# Recognition of a DUF6958 family protein by a helical minibinder

The target is a DUF6958 family protein from Rhodobacterales: MIEKVGLRTPNDGGKSITNIPKWKFDVVRAAILEQLAEGPCKMKDLTEAIRPRIDPAALEKLGKLGWHMMGVKLELEMRGEIRRQDGVKPQMMELAR

The starting binder has 88 residues: SREKLFEVLREYFDELERLADSPEMIEMLRAFRKMFEEGEDFPGADEPPTPSSIFSFLHIFLEFSKMFGNERLARLFEELIRKLRELQ

A model of the two together, with the target as the first chain:
């Protein structure tokens, strides 16, 4: 039995959910947090920035990295772990304090 | 109904793919389209699509559109989501 994590989206108040295996959530979350610990990162660069932070074997099993990155990133925003810099374009992501 | 939801979504695929301006978005949209047209699983998805998971996918695509500044694509996704909610 695979433990799952529900990914929420801010756009609909978290009403729509897609479930992913917890190991996929954990791997992508760790990569995002590790990347942002080095400083703010442009949202458009985040997928490729985190790719080298994920074990190649896990990356092969993960599927679409960009989709998982965005889905996990939105859930991390819902949880308050990361945030978008206010009023900055292009969008910059950073760790929440 | 599920069948009506898929029918509306199918009507939008050509324009969505036309407006997508990043290789990642195009690849994801084509994978999503194949899930409906050919019965293929979306890579990384472990469950059959449900209305809730379909809306979640669309909101993720919408956020991508916003993040890359593709306002035309974002508006099309918003229109699609609105139409699909009217069917629910």
């Amino acid at each position: 039995m695979i433990e799952k994590v529900g990914l929420r989206t801010p756009n609909d108040g978290g009403k729509s959910i897609t479930n992913i295996p917890k190991w996929k959530f954990d791997v992508v979350r760790a990569a995002i947090l590790e990347q942002l610990a080095e400083g703010p990162c442009k949202m458009k660069d985040l997928t490729e920035a985190i790719r080298p932070r994920i074990d190649p074997a896990a990356l092969e099993k993960l599927g679409k990295l960009g989709w998982h990155m965005m889905g996990v990133k939105l859930e991390l925003e819902m949880r308050g772990e990361i945030r978008r810099q206010d009023g900055v374009k292009p969008q910059m992501m950073e760790l929440a304090r | 109904s599920r069948e009506k939801l898929f029918e509306v979504l199918r009507e939008y695929f050509d324009e969505l793919e036309r407006l997508a301006d990043s290789p990642e978005m195009i690849e994801m949209l084509r994978a999503f389209r194949k899930m409906f047209e050919e019965g293929e699983d979306f890579p990384g998805a472990d469950e059959p699509p449900t209305p809730s998971s379909i809306f979640s996918f669309l909101h993720i695509f919408l956020e991508f559109s916003k993040m890359f500044g593709n306002e035309r694509l974002a508006r099309l996704f918003e229109e699609l989501i609105r139409k699909l909610r009217e069917l629910q």

The site combines a hydrophobic helical surface, formed by target Trp67, Met70, Gly71 and Leu74, with a more polar stretch of loop and strand from Thr9 to Thr18. The binder lays its third helix across both, while its second helix and the following loop reach target Lys4, Lys24 and Lys64.

All complexes here are computed models, so every outcome is a prediction rather than a measurement. Each variant mutates the current lead, the best binder so far, which is initially the starting design.

## The hydrophobic surface and its polar borders

E27S+M28E+I60L alters binder Glu27, which forms a salt bridge with target Lys64, and Met28 and Ile60, which both touch target Trp67. Carrying these mutations, the binder is predicted to interact more weakly than the current lead. No reliable pose emerges, but losing an ion pair and placing a charge beside an aromatic ring are plausible costs.

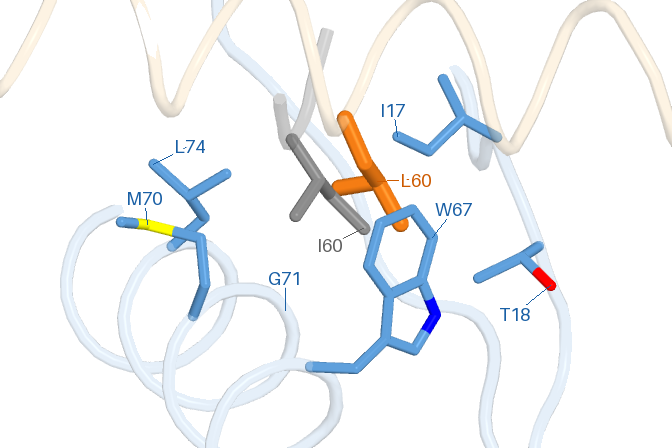
I60L near target Trp67, Met70 and Gly71, with the old side chain in gray, the new one in orange and target residues in blue. The close-ups each come from a single predicted structure, whose polar contacts are dashed; the discussion ignores those that don't recur across predictions.

S56E+F68I+R85H changes Ser56, which lies against target Ser16, Ile17 and Thr18; Phe68, which meets target Lys44; and Arg85, which grazes target Asp12. With these mutations, computed binding comes out far weaker. The new contacts are uncertain, though a glutamate at 56 may be hard to keep solvated against the strand.

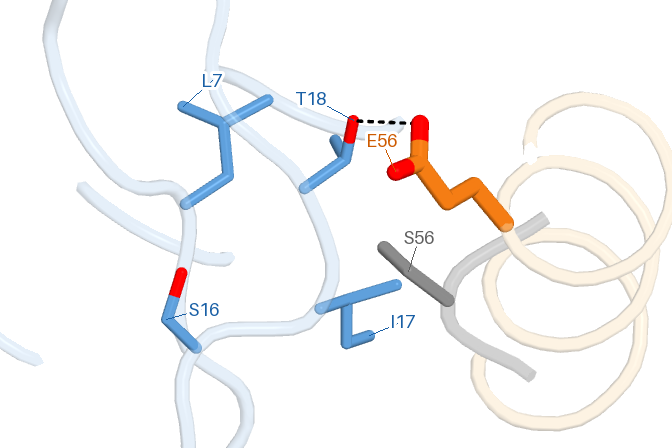
S56E beside target Leu7, Ser16, Ile17 and Thr18.

E27Q+F55R+E63W replaces Glu27, Phe55 at the fringe of target Ser16, and Glu63, which hydrogen-bonds to target Asn11 and rests against Met70 and Leu74. In short, binding is likely much worse. The binder cannot be placed with confidence; a bulky indole may be a poor substitute for a carboxylate that accepts hydrogen bonds.

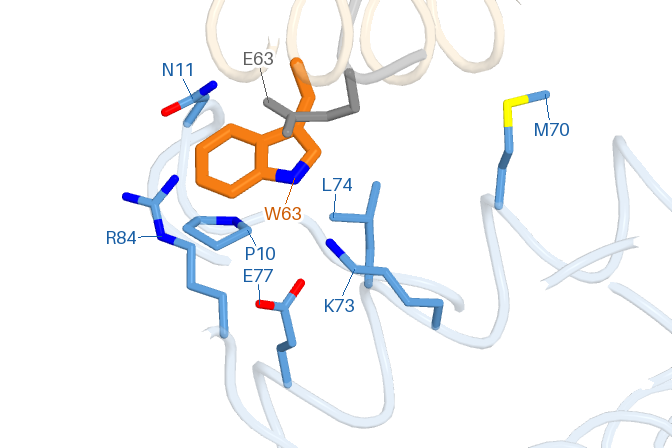
E63W among target Asn11, Met70, Leu74 and Arg84.

G44Q+S52N+E63M changes Glu63 along with Gly44, whose backbone bonds to target Lys24, and Ser52, which bonds to the backbone of target Ile17. Per the model, the combination probably impairs recognition severely. With no dependable structure, disruption of these hydrogen bonds remains a guess.

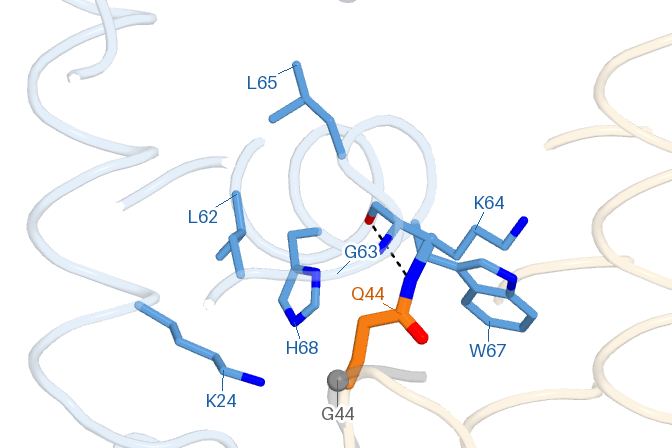
G44Q near target Lys24, Lys64, Trp67 and His68.

E27V+E47D+S53G alters Glu27 and Glu47, the partners of target Lys64 and Lys4, and Ser53, which skims target Ile17 and Thr18. The binder is now predicted to bind less readily. Its pose is unresolved, but valine cannot form a salt bridge, aspartate has less reach, and glycine tends to loosen helices.

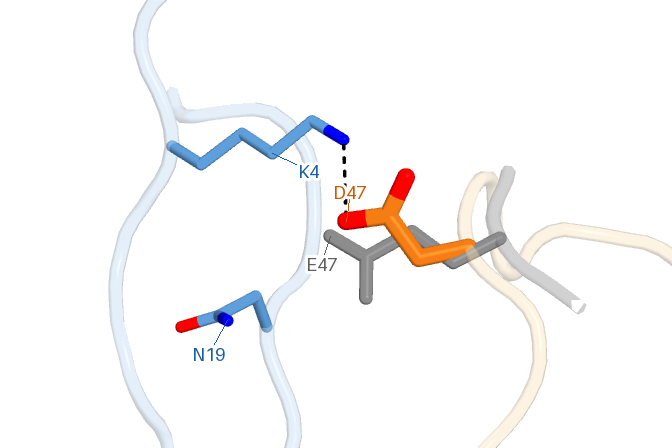
E47D beside target Lys4 and Asn19.

F42D+F57I+I60Y replaces Phe42, Phe57 and Ile60, binder residues that all lean on target Trp67. This set is expected to weaken the complex greatly. No trustworthy pose results, though removing aromatic rings and adding a charge could spoil the hydrophobic cover over the tryptophan.

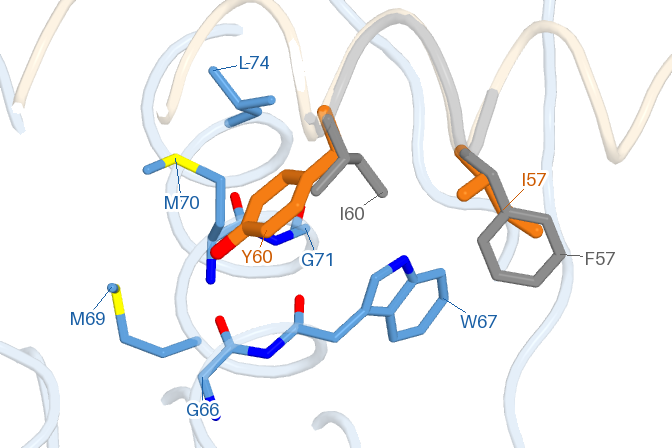
I60Y and F57I near target Trp67, Met70 and Leu74, with the variant laid onto the earlier design's pose.

E24K+I60Y+F61R revisits Ile60, which touches target Trp67, Met70 and Gly71, and changes binder Glu24 and Phe61, which make no lasting contact. Carrying these mutations, the binder forms a predicted interaction that roughly matches that of the current lead, which stays in place. Tyr60 keeps the old contacts and reaches target Leu74. Tyrosine thus seems tolerable here, suggesting that F42D or F57I contributes to the preceding loss.

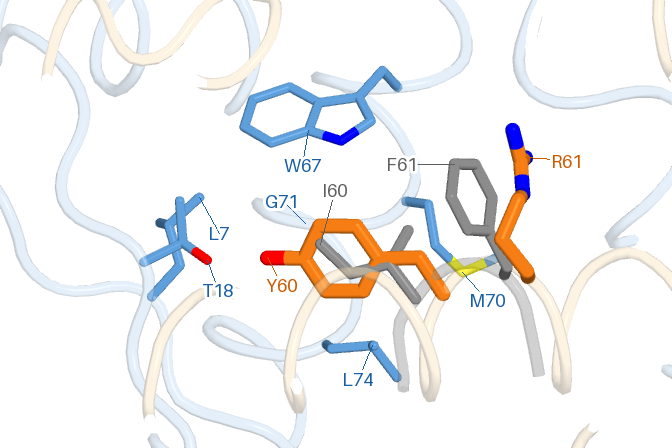
I60Y and F61R with target Trp67, Met70, Gly71 and Leu74.

## The strand edge and the Asn11 loop

D46Y+F55W+R85I changes residues with only glancing contacts: Asp46 with target Lys4 and Pro21, Phe55 with target Ser16, and Arg85 with target Asp12. With these mutations, modelled binding comes out far weaker. The pose is uncertain, and such faint contacts do not explain the loss, although Asp46 and Arg85 may attract opposite charges from a distance.

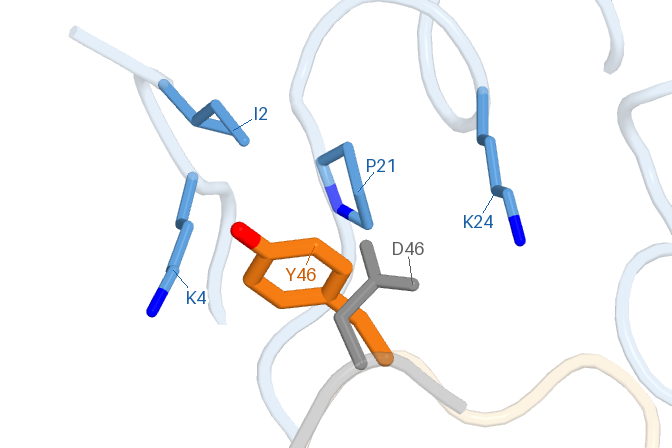
D46Y near target Ile2, Lys4, Pro21 and Lys24.

G44P+S56H alters the loop glycine bonded to target Lys24 and the small serine facing target Ser16 to Thr18. In brief, binding is likely much better, and this variant becomes the current lead. Pro44 settles against target Trp67 and His68. His56 retains the serine's neighbours, reaches target Leu7 and Arg8, and hydrogen-bonds to Thr18 and the Leu7 backbone. The imidazole probably fills space while satisfying polar groups, and proline may stiffen the loop, but their contributions cannot be separated.

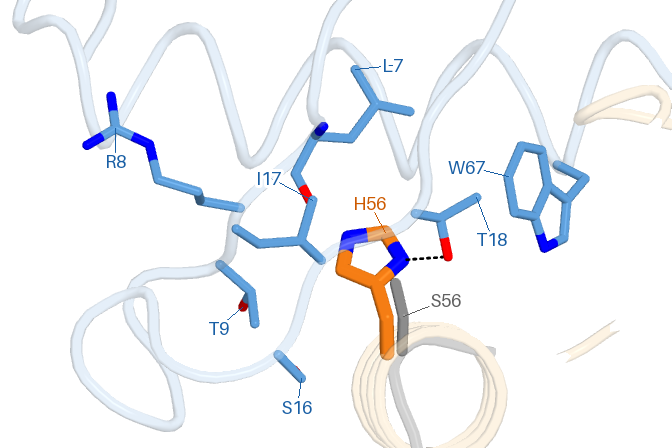
S56H among target Leu7, Arg8, Ser16, Ile17 and Thr18.

H56L+M67W replaces that histidine and binder Met67, which contacts target Met43, Lys44 and Met70. According to the model, the pair probably impairs recognition greatly. Leu56 still touches target Leu7 and Thr18 but makes no hydrogen bonds to them, suggesting that bulk alone is insufficient. The binder's new tryptophan keeps target Met43 and bonds to Gln91 but gives up Lys44 and Met70, so it may share the blame.

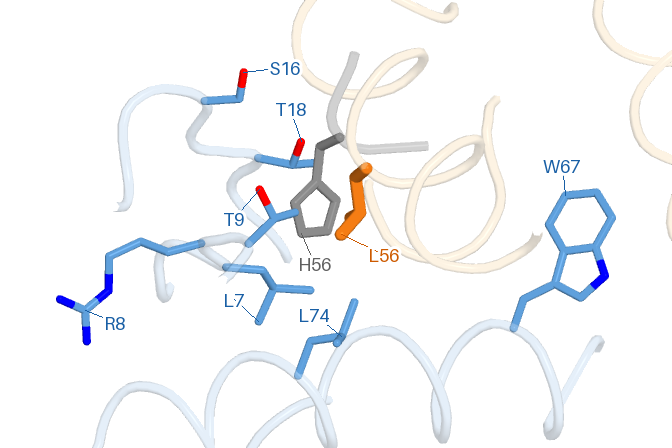
H56L beside target Leu7, Arg8, Ser16 and Thr18.

P43A+H59D changes Pro43, which brushes target Lys24, and His59, which lies against target Thr9, Asn11 and Asp12. The binder is now expected to bind far less readily. Asp59 hydrogen-bonds to Thr9 and Asn11 but leaves Asp12, and binder Glu63 loses its bond to Asn11. Placing another acid near target Asp12 may cost more than the new bonds return.

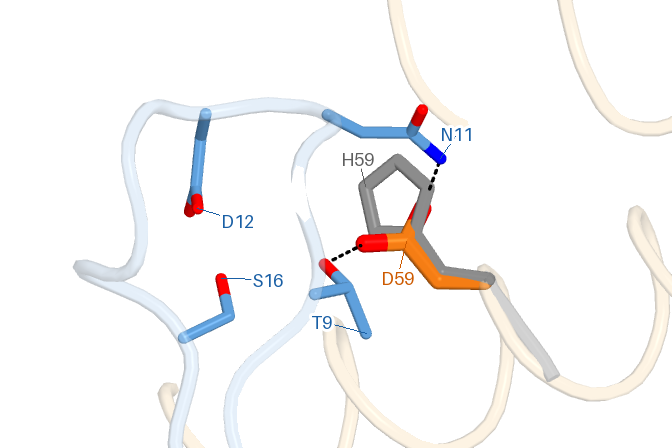
H59D facing target Thr9, Asn11 and Asp12.

H56N+E63S shortens His56 at the strand edge and Glu63, which in the current lead also forms a salt bridge with target Arg84. The pair is expected to weaken the complex substantially. Asn56 preserves hydrogen bonds to target Leu7 and Thr18 but loses the packing against Leu7 and Arg8. Ser63 scarcely reaches target Asn11 and Leu74, and the salt bridge disappears. Polarity without sufficient reach appears inadequate at one or both positions.

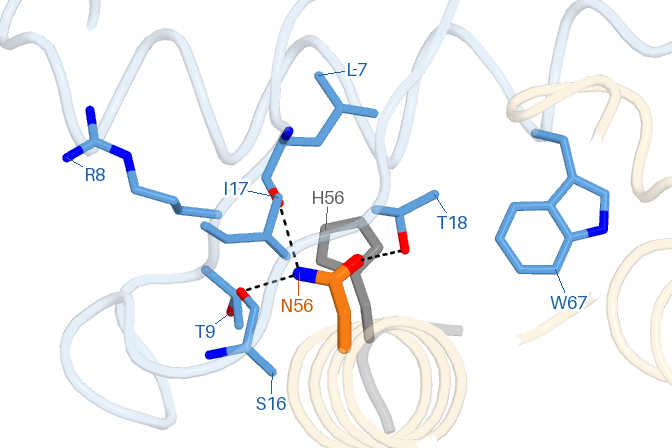
H56N among target Leu7, Arg8, Ser16 and Thr18.

S53V+H59N+E63D alters His59 and Glu63, both beside target Asn11, and Ser53, which now shares a backbone hydrogen bond with target Ile17. Carrying these mutations, the binder forms a far weaker predicted interaction than the current lead. Val53 loses the backbone bond, while Asn59 gains a hydrogen bond to target Asp12. Asp63 keeps the bridge to target Arg84 but leaves Asn11 and sits near Glu77. Charge repulsion and a loosened strand contact could both contribute.

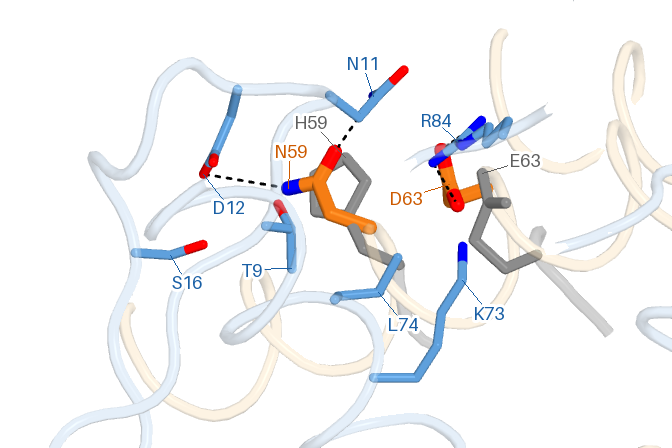
E63D and H59N near target Asn11, Asp12, Leu74 and Arg84.

## Around target Trp67 and the rim

F42L+I60V+F61L trims Phe42, now against target Thr18; Ile60, on target Trp67, Met70 and Gly71; and Phe61, which has no stable partner. With these mutations, predicted binding comes out stronger, and the variant becomes the current lead. Leu42, Val60 and Leu61 all touch Trp67, as does binder Pro43, and binder Asp46 gains a salt bridge to target Lys4. Smaller aliphatic groups may together fit more closely around the indole.

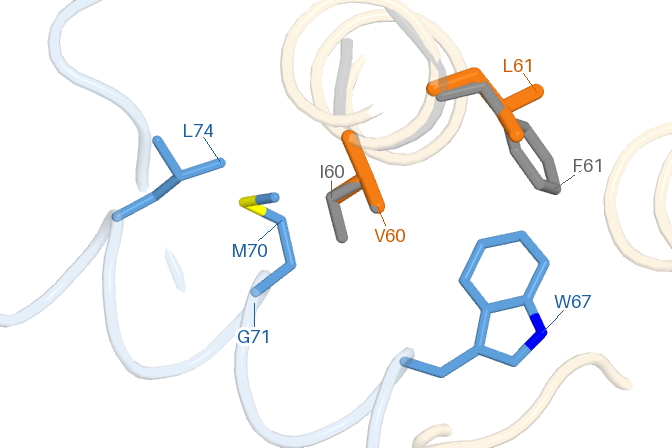
I60V and F61L beside target Trp67, Met70, Gly71 and Leu74.

P44V+A45K changes Pro44, which contacts target Trp67 and His68 and bonds through its backbone to Lys24, and Ala45, which skirts target Thr18 to Ile20. Put briefly, binding is likely worse. Val44 keeps only His68, Lys45 finds no steady partner, and binder Leu42 and Asp46 lose their holds on target Trp67 and Lys4. Proline may help to shape the whole loop.

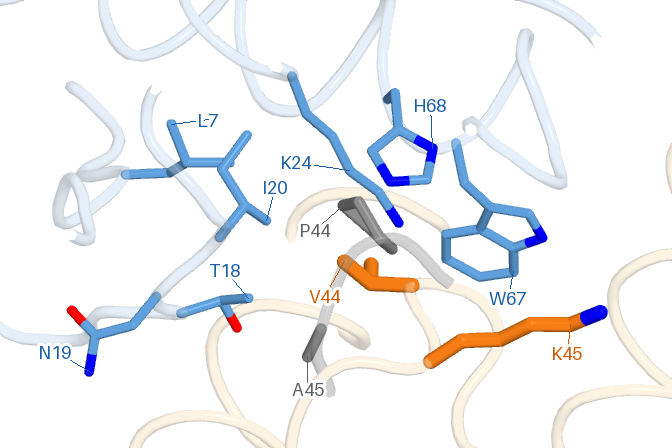
P44V and A45K near target Thr18, Lys24, Trp67 and His68.

S22N+K66R replaces binder Ser22 and Lys66, neither in sustained contact with the target. Per the model, the pair probably leaves recognition intact, and it is not carried forward. Arg66 only grazes target Asn11 and Asn22 stays unengaged, as befits peripheral positions.

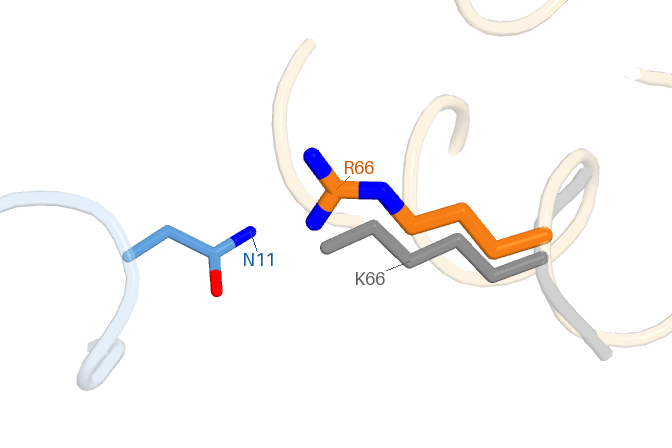
K66R near target Asn11.

E27K+P43V+L61A alters Glu27, paired with target Lys64; Pro43, against target Lys64 and Trp67; and Leu61, also on Trp67. So modified, the binder is predicted to bind less readily. The salt bridge to Lys64 vanishes, Val43 retains only that lysine, and Ala61 hardly reaches Trp67, which binder Leu42 also leaves. Charge reversal and a less covered tryptophan are both plausible causes.

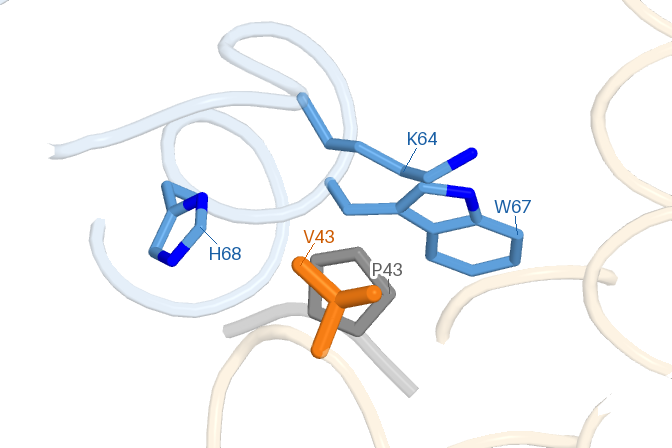
P43V beside target Lys64, Trp67 and His68.

P43W+P44Q replaces both of the binder prolines that rest on target Trp67. This change is expected to weaken the complex. Trp43 nevertheless spreads across target Leu7, Thr18, Ile20, Trp67 and His68, and Gln44 hydrogen-bonds to target Lys24. The added contacts may fail to repay the loss of loop rigidity and of the bridge from binder Asp46 to target Lys4.

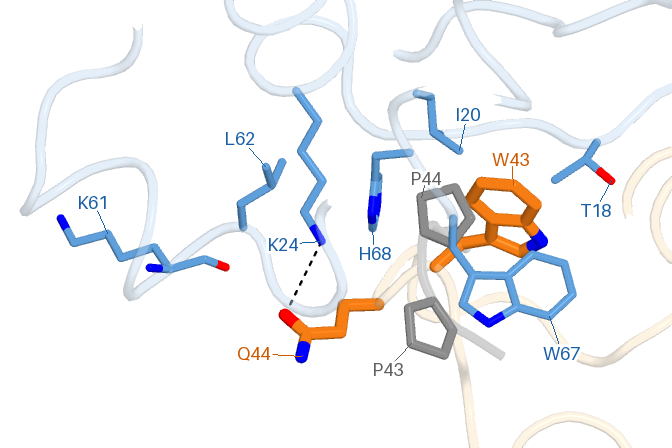
P43W and P44Q among target Thr18, Ile20, Lys24, Trp67 and His68.

H59N+L84A changes His59, which touches target Thr9 and Asp12 and bonds to Asn11, and binder Leu84, which has no persistent target contact. Carrying this pair, the binder forms a weaker computed interaction than the current lead. Asn59 bonds to Asn11 and Asp12, but binder Glu63 loses its Asn11 bond, and Val60 and Leu61 slip off target Trp67. Either mutation might shift how the third helix sits.

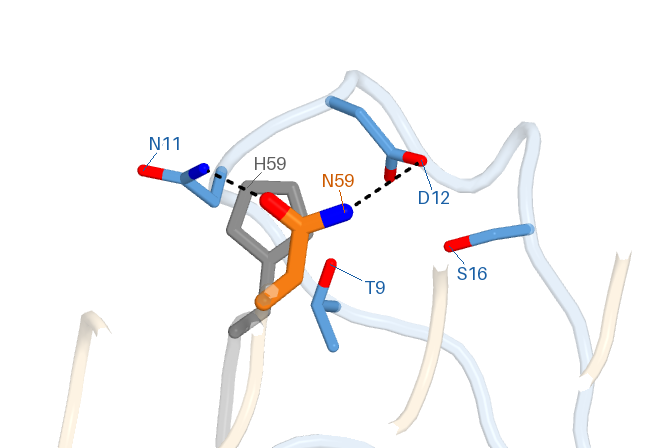
H59N facing target Thr9, Asn11, Asp12 and Ser16.

## The interface as a whole

The best design carries F42L+G44P+S56H+I60V+F61L. It is predicted to bind far better than the starting binder, and its interface is modelled with confidence.

Its sequence is: SREKLFEVLREYFDELERLADSPEMIEMLRAFRKMFEEGEDLPPADEPPTPSSIFHFLHVLLEFSKMFGNERLARLFEELIRKLRELQ

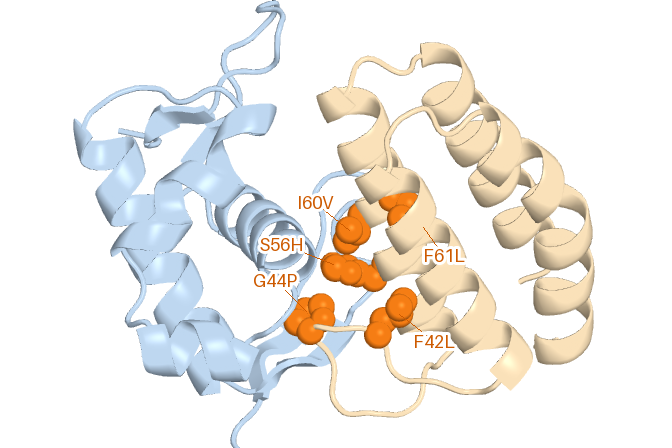
The final complex, with the target in pale blue, the binder in pale orange and side chains that differ from the start as orange spheres.

Because no mutation is tested alone, preferences at single positions remain inferences. Around target Trp67, the predictions favor moderately sized hydrophobic groups on the binder: Leu42, Val60 and Leu61, alongside Met28, Phe57 and a loop containing Pro43 and Pro44. Binder Phe64 and Met67 extend the nonpolar contact to target Met70 and Met43, respectively.

On the polar side, they favor side chains that both pack and hydrogen-bond: His56 against target Leu7 and Thr18, His59 at target Asn11, and Glu63, long enough to span target Asn11 and Arg84. Small serines at binder positions 52 and 53 secure the backbone of target Ile17. At the rim, the favored charges are complementary, with Glu27 facing target Lys64, Asp46 and Glu47 facing target Lys4, and Arg85 facing target Asp12.

The predictions disfavor variants that put acids at binder positions 28, 42, 56 or 59, replace the histidines or loop prolines, shorten or enlarge Glu63, or remove the rim's charge pairs. They favor preserving the fit around target Trp67 and along the strand edge over adding bulk or hydrogen bonds at its expense.